A strongly basic arginine sits in the binding site, with a proline just before it in the chain and acidic, greasy and basic side chains elsewhere in the site. What should a binder put against a surface like that? The target is proline reductase from Bacillota, possibly one domain of it, and the binder is a nanobody. The complexes and the verdicts on binding are all computed, not measured, so whether any of these proteins really binds is unknown.

The target chain reads: MVVTINSAPPIAHMDKDLTEARVAFITTAGIRLKSDPAFETKKGDPSFRLIPGDVDYADLTVNHDHYDTKDALEDINLVFPLDILRQFANEGRIGQVAPRHFGLMGYIPQVKKLMNKTAPAIADQLVADQVDIALLSPG

The starting nanobody, our first template, reads: EVKLVESGGGLVQPGGSLRLSCAASGSISSFDLVGWYRQTPGKQRDLVADIMRSGYINYGDSVKGRFTISRDNTKNTVYLQMNSLKPEDTAVYYCYGLYKGYESYWGQGTQVTVSS

Computed backbone of the complex, before any changes:
Amino acid sequence: MVVTINSAPPIAHMDKDLTEARVAFITTAGIRLKSDPAFETKKGDPSFRLIPGDVDYADLTVNHDHYDTKDALEDINLVFPLDILRQFANEGRIGQVAPRHFGLMGYIPQVKKLMNKTAPAIADQLVADQVDIALLSPG
Amino acid sequence: EVKLVESGGGLVQPGGSLRLSCAASGSISSFDLVGWYRQTPGKQRDLVADIMRSGYINYGDSVKGRFTISRDNTKNTVYLQMNSLKPEDTAVYYCYGLYKGYESYWGQGTQVTVSS
């Protein structure tokens, strides 16, 4: 479970129209850059990985304990539809794609660390990136 | 204990240059990214530049082409070279880092003032 900016302390009032909004993905499908350290899949992993908003899909990979990673890798759009978000930005339906997105594992039994460390760190980064909307995409 | 310490701020004339440094109190490679944000009074923090562990670099629109971020892993330091400075670049500059995928850290900030 991932905490978003909109689920933290008092719900932020968004004064912007969707067509002006900066949008980020948070996914629990175990997506990361190939160059980043692998997630700990057997014991679970409460950490996230950053994904650049302009990433080349060829640089992405999937670590997930409960998925056939070959199938997810061949169609990352099923679990992380960043190219659709880019299309929406190009069409003016959202303001822009955020500079960073977040990949987490779907198996995170370390709930205290997730709630007390991971989620606040994601929120801090979303605020720093001036993200208006964070979309959760479950794995 | 993880710390980020900024240095290099100061007063400079328009068109001038400054180089900021952000020293990490450990291996800089343990950070998912390290970078710089700036804030003027009454405004939200703006991204200036950051560099991810992978080498991906992101610049804010207002500084692209004028500022350059770089990293020296042997000195555990990230640098921000600021050229062609404008009065609009006046702000407190904060070093920022994401650490091991579950923590964030901010430096105390360093003032940059661009004024004749």

Residues are numbered sequentially along each chain. The arginine is the target's R100, and in the starting model the binder's D50 forms a salt bridge with it. Nearby, the binder's M52 packs on the target's L50 and P52, and its R53 pairs with the target's D36. From the third loop, CDR3, the binder's G101 holds the target's F48 backbone to backbone, Y102 lies over S47, K113, K117 and T118, and E103 pairs with K117. Now we change things, always starting from the best design so far.

Does Y56K improve complementarity at the interface with the target? Yes, predicted binding improves, and the mutant becomes the template. Position 56 is in CDR2. The tyrosine packs on the target's P52 and V55 and hydrogen-bonds to D59. The lysine keeps only P52 but gains a salt bridge with D54. A positive charge suits an acidic neighbor, which may help, though this one comparison cannot say how much the charge itself matters.

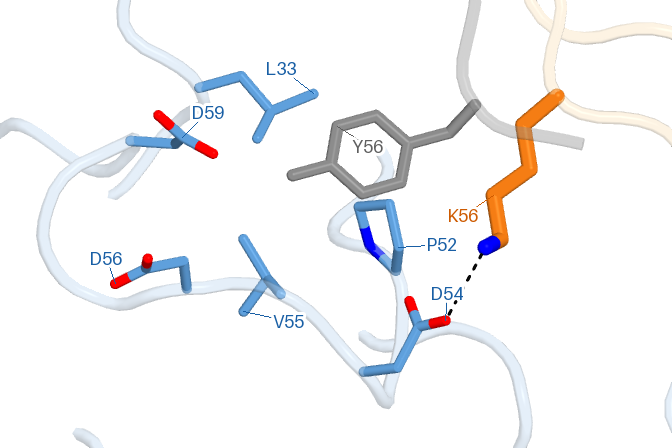
Binder mutation Y56K, with the old side chain in gray, the new one in orange and target residues including P52, D54 and D59 in blue. The close-ups each come from a single predicted structure, whose polar contacts are dashed; the discussion ignores those that don't recur across predictions.

Now, I was wondering whether you might tell me if K100R+G101P makes this a weaker binder of the target. Yes, a much weaker one, by prediction, so the template stays. Both residues are in CDR3. Binder residue 100 makes little contact either as lysine or as arginine. G101 is different: its backbone hydrogen bond with the target's F48 disappears, and P101 merely packs there. The binder's R53 also loses D36 and P37, and Y102 loses K113. The lost backbone bond is a likely contributor, but the two mutations come together, so neither can be blamed alone.

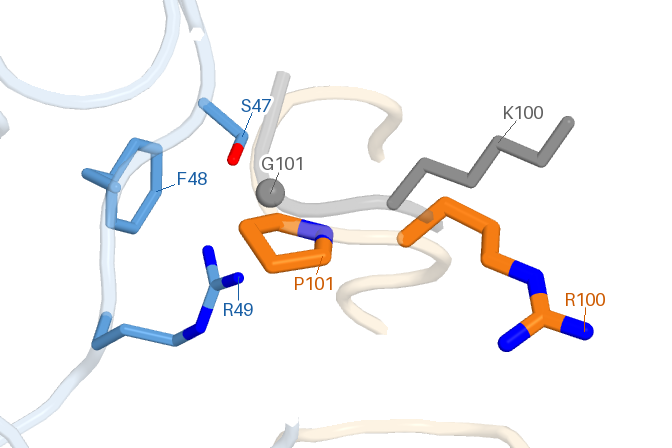
Binder mutations K100R and G101P, beside the target's S47, F48 and R49.

Should we expect R53N to boost binding? No, the prediction is a decline, and the template is kept. In CDR2, the arginine pairs with the target's acidic D36 and packs on P37. The asparagine makes no steady contact with the target at all, and the neighboring M52 lets go of L50 and P52. Asparagine is shorter and carries no charge, so it probably cannot replace what arginine offers an aspartate.

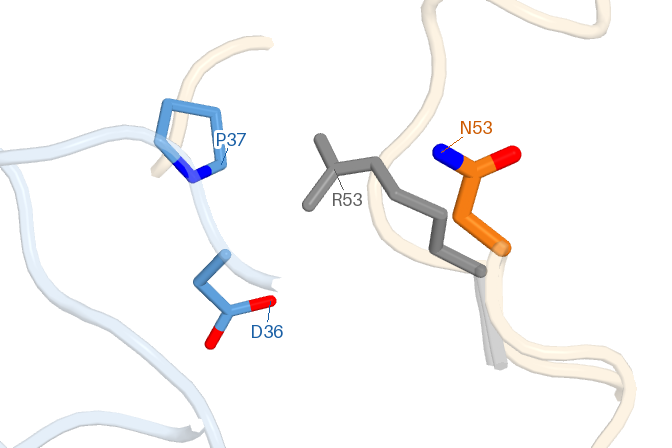
Binder mutation R53N, facing the target's D36 and P37.

Does L33P improve complementarity with the target? Yes, predicted binding improves, and this mutant is the new template. Position 33 lies in CDR1, where the leucine packs on the target's L50. The proline still does so and adds Q125. Elsewhere the picture is less tidy: the binder's D32 now sits near the target's D36, and R53 near R49, both pairs of like charge, while E103 no longer packs on K117. The contacts account for little of this gain. All we can infer is that a compact, nonpolar side chain is compatible with L50.

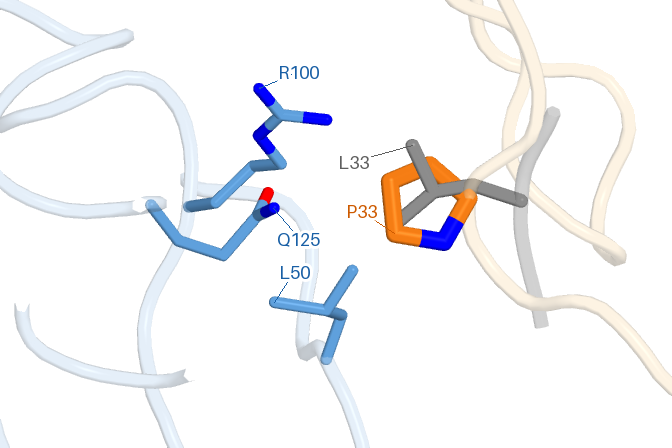
Binder mutation L33P, near the target's L50, R100 and Q125.

Could you tell me whether E103D makes this a weaker binder of the target? Not weaker, just about equivalent in the prediction, so the template does not change. This CDR3 residue faces the target's K117, and the shorter aspartate keeps the salt bridge and packs there too. Y102 picks up P46, while Y96 loses its hydrogen bond to Q125. Since both side chains are acidic, the shared negative charge is a reasonable explanation for the tie.

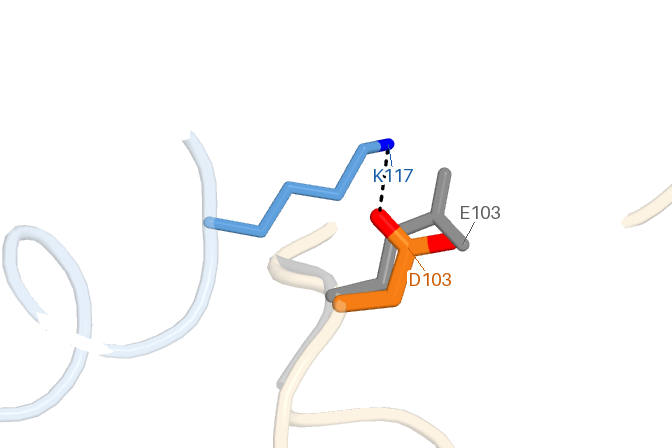
Binder mutation E103D, opposite the target's K117.

Should we expect N58T+E103Y to boost binding? No, a decline is predicted, and the template stays. Position 58, in CDR2, only grazes the target's P99 and R100 as asparagine, and as threonine it only brushes R100. At 103, tyrosine gives up the salt bridge with K117 and touches K113 and K117 lightly, although Y102 gains P46. Trading a negative charge for a neutral ring beside a lysine is a plausible cost, but the pairing leaves the share of each mutation open.

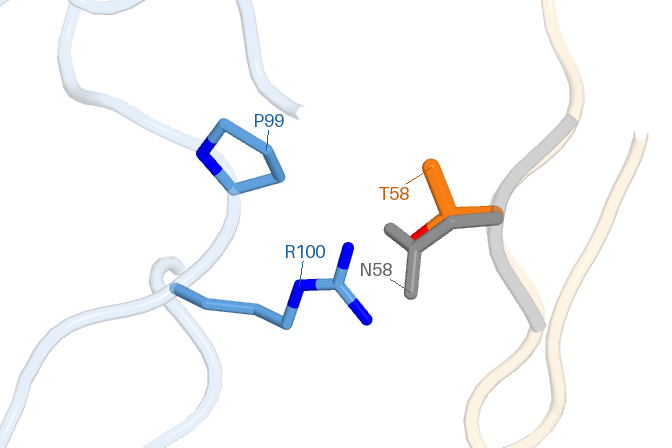
Binder mutation N58T, from the double mutant with E103Y, near the target's P99 and R100.

Does N58F+S104Q improve complementarity with the target? Yes, predicted binding improves, and the pair moves into the template. In CDR2, F58 packs firmly on the target's P99 and R100, where asparagine had only a light touch. In CDR3, Q104 packs on A121 and hydrogen-bonds to D124, where serine hardly reached A121. Y102 also gains P46 and E103 regains its packing on K117, while P33 and Y96 lose their contacts with Q125. Both new side chains are larger than the old ones and may simply cover more of the target, but we cannot divide the credit between them.

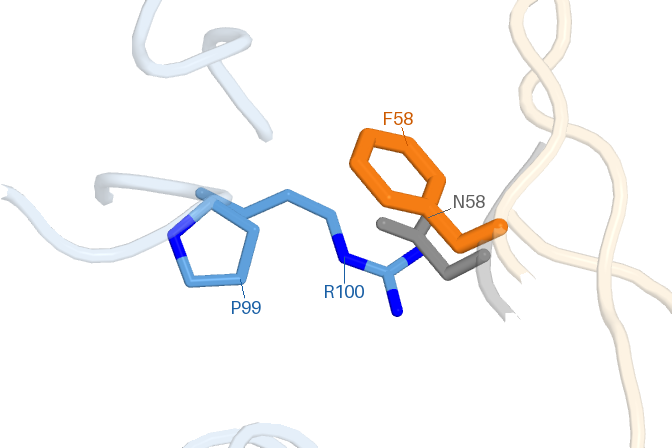
Binder mutation N58F, from the double mutant with S104Q, near the target's P99 and R100.

Might D32F+R53Q make this a weaker binder of the target? Yes, a weaker one, according to the prediction, and the template holds. D32, in CDR1, sits near the target's D36 with the same negative charge. F32 removes that and packs on P37 and R49, which sounds attractive. But Q53 keeps only P37 and loses the salt bridge with D36, and M52 loses R100. The missing positive charge at 53 is a likely cost, in line with what R53N shows, though the two mutations are not separated here.

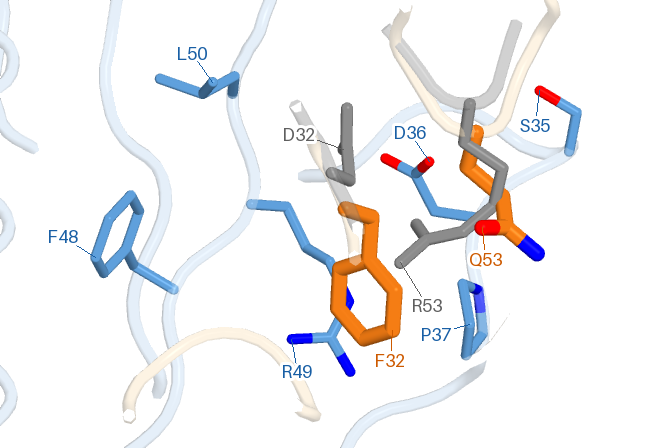
Binder mutations D32F and R53Q, around the target's D36, P37 and R49.

Should we expect L98V+G101L to boost binding? No, expect a decline, at least on the computer, and the template stays. Both positions are in CDR3. V98 still packs on the target's F48, and L101 keeps its backbone bond to F48 while adding R49. The losses lie elsewhere: M52 loses R100, R53 loses its salt bridge with D36, and Y102 loses P46. Valine's smaller size may fill the space beside F48 less well, but the contacts do not settle which mutation does the harm.

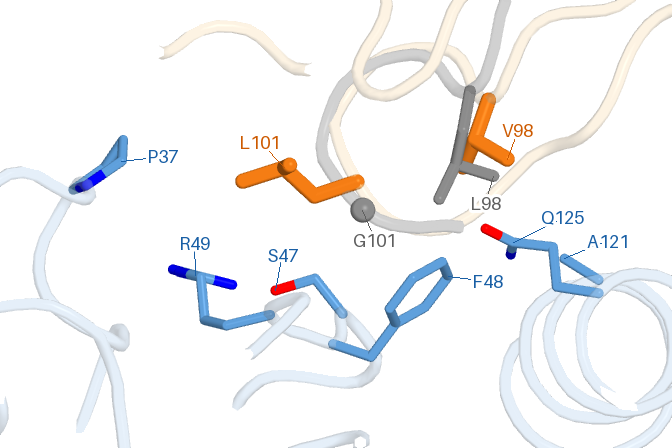
Binder mutations L98V and G101L, near the target's F48 and R49.

Does Y102W improve complementarity with the target? No, predicted binding is about unchanged, and the template remains. This CDR3 tyrosine packs on the target's P46, S47, K113, K117 and T118. The tryptophan keeps just S47 and K113, and E103 stops packing on K117. Why no penalty? The list of contacts would suggest one, so it does not explain the tie. What the two side chains share is a large aromatic ring.

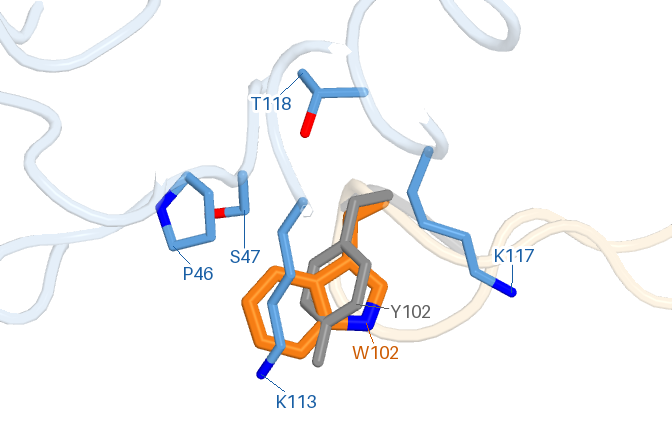
Binder mutation Y102W, over the target's S47, K113, K117 and T118.

Can you tell me if Q104W makes this a weaker binder of the target? Yes, weaker by prediction, so the template is unchanged. That is worth a pause, because W104 still packs on the target's A121, still hydrogen-bonds to D124, and even packs on D124 as well. What disappears is around it: Y37 no longer packs on A128, nor E103 on K117. Tryptophan is much bulkier than glutamine, and perhaps it disturbs its neighbors.

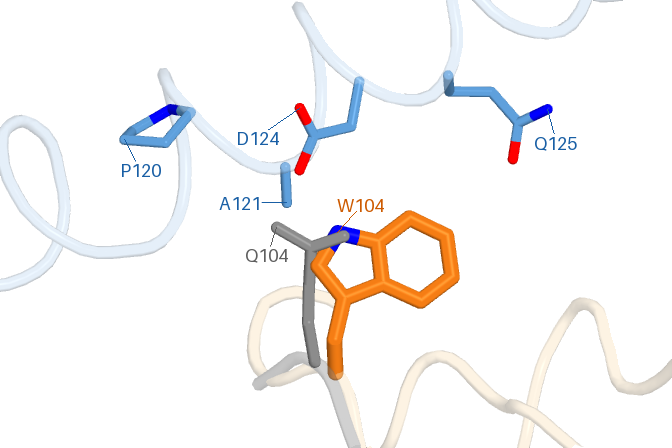
Binder mutation Q104W, near the target's A121 and D124.

Should we expect P33Y+L98V to boost binding? No, a decline is predicted, and the template stays. In CDR1, Y33 packs on the target's F48, L50 and Q125 and hydrogen-bonds to Q125, more than the proline manages. In CDR3, V98 still packs on F48. D32 is no longer close to D36, and M52 loses R100. On paper the new tyrosine looks generous, so the contacts do not explain the result, and the pair cannot be split.

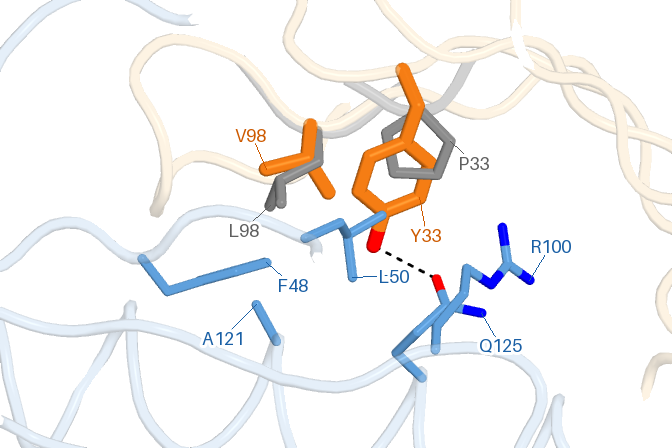
Binder mutations P33Y and L98V, near the target's F48, L50 and Q125.

Does Y102F improve complementarity with the target? No, predicted binding stays about the same, and so does the template. The phenylalanine still packs on the target's S47, K113, K117 and T118, and only P46 drops out. The two side chains differ by a single hydroxyl, and the template's tyrosine shows no hydrogen bond to the target. The aromatic ring probably does most of the work here.

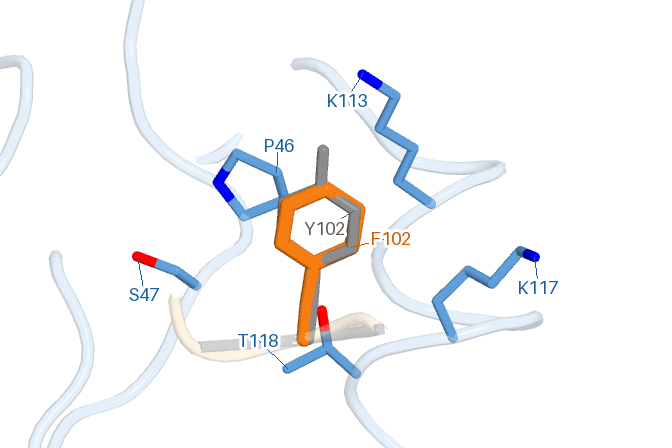
Binder mutation Y102F, over the target's S47, K113, K117 and T118.

Does K56T, then, make this a weaker binder of the target? Not weaker, just about equivalent by prediction, and the template is kept. In CDR2, the threonine gives up the salt bridge with the target's D54 and only skims P52, while Y102 gains a hydrogen bond to K113. So the lysine's charge seems not to be essential in this template, and it may not be the whole story behind Y56K either.

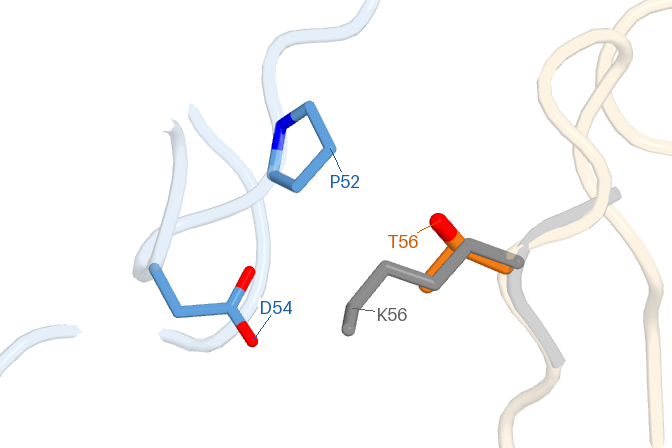
Binder mutation K56T, near the target's P52 and D54.

Should we expect D32I to boost binding? No, expect no real change, and the template stands. In CDR1, the isoleucine removes a negative charge from beside the target's D36 and packs on P37 and R49. Against that, M52 loses R100, R53 loses its salt bridge with D36, and Y102 loses P46. The gains and losses may offset each other. Notice that L98V+G101L loses the same three contacts and comes out worse, so those losses alone do not decide a ranking.

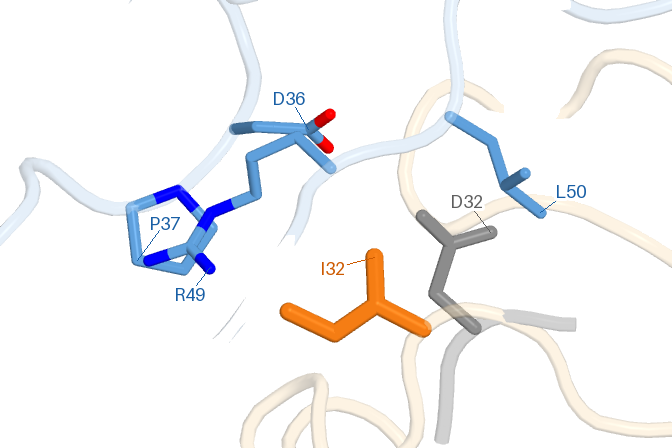
Binder mutation D32I, near the target's D36, P37 and R49.

The overall best is therefore the template carrying Y56K, L33P, N58F and S104Q, predicted to bind far better than the starting nanobody: EVKLVESGGGLVQPGGSLRLSCAASGSISSFDPVGWYRQTPGKQRDLVADIMRSGKIFYGDSVKGRFTISRDNTKNTVYLQMNSLKPEDTAVYYCYGLYKGYEQYWGQGTQVTVSS

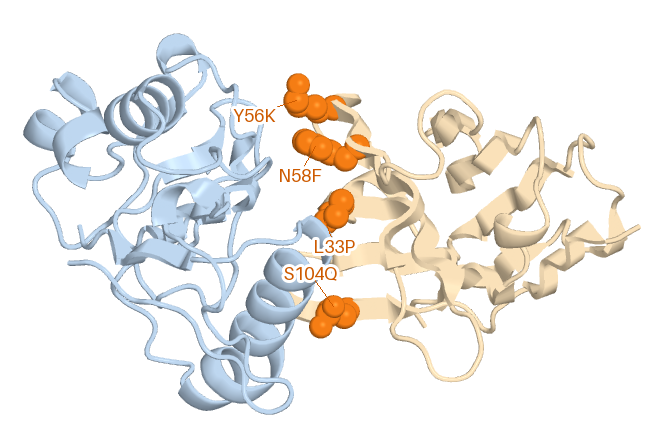
The whole final complex, with the target in pale blue, the binder in pale orange and the side chains that differ from the start as orange spheres.

So what does this target want from a binder? The predictions favor matching its charges first. The binder's D50 answers the target's R100 throughout, though no mutation tests it. Position 53 favors arginine, facing D36: asparagine is worse alone, and glutamine is worse alongside D32F. Position 103 favors an acid for K117, and glutamate and aspartate serve about equally; tyrosine fares worse, but only in company with N58T.

Next come shape and grease. Position 102 favors a large aromatic ring, whether tyrosine, phenylalanine or tryptophan. Phenylalanine at 58, over P99 and R100, and glutamine at 104, by A121 and D124, look favorable as a pair, and tryptophan at 104 is too much. Position 33 favors proline over leucine, while tyrosine there is doubtful. Leucine at 98, against F48, is the safer choice, since valine appears only in losing pairs. Glycine at 101 also looks worth keeping for its backbone bond to F48, with proline the replacement to be most wary of, though each alternative there arrives with a partner.

Some positions are forgiving. At 56, lysine improves on tyrosine, yet threonine does as well as lysine. At 32, isoleucine matches aspartate. And a longer list of contacts is no promise: Q104W adds packing and is still predicted to bind less well.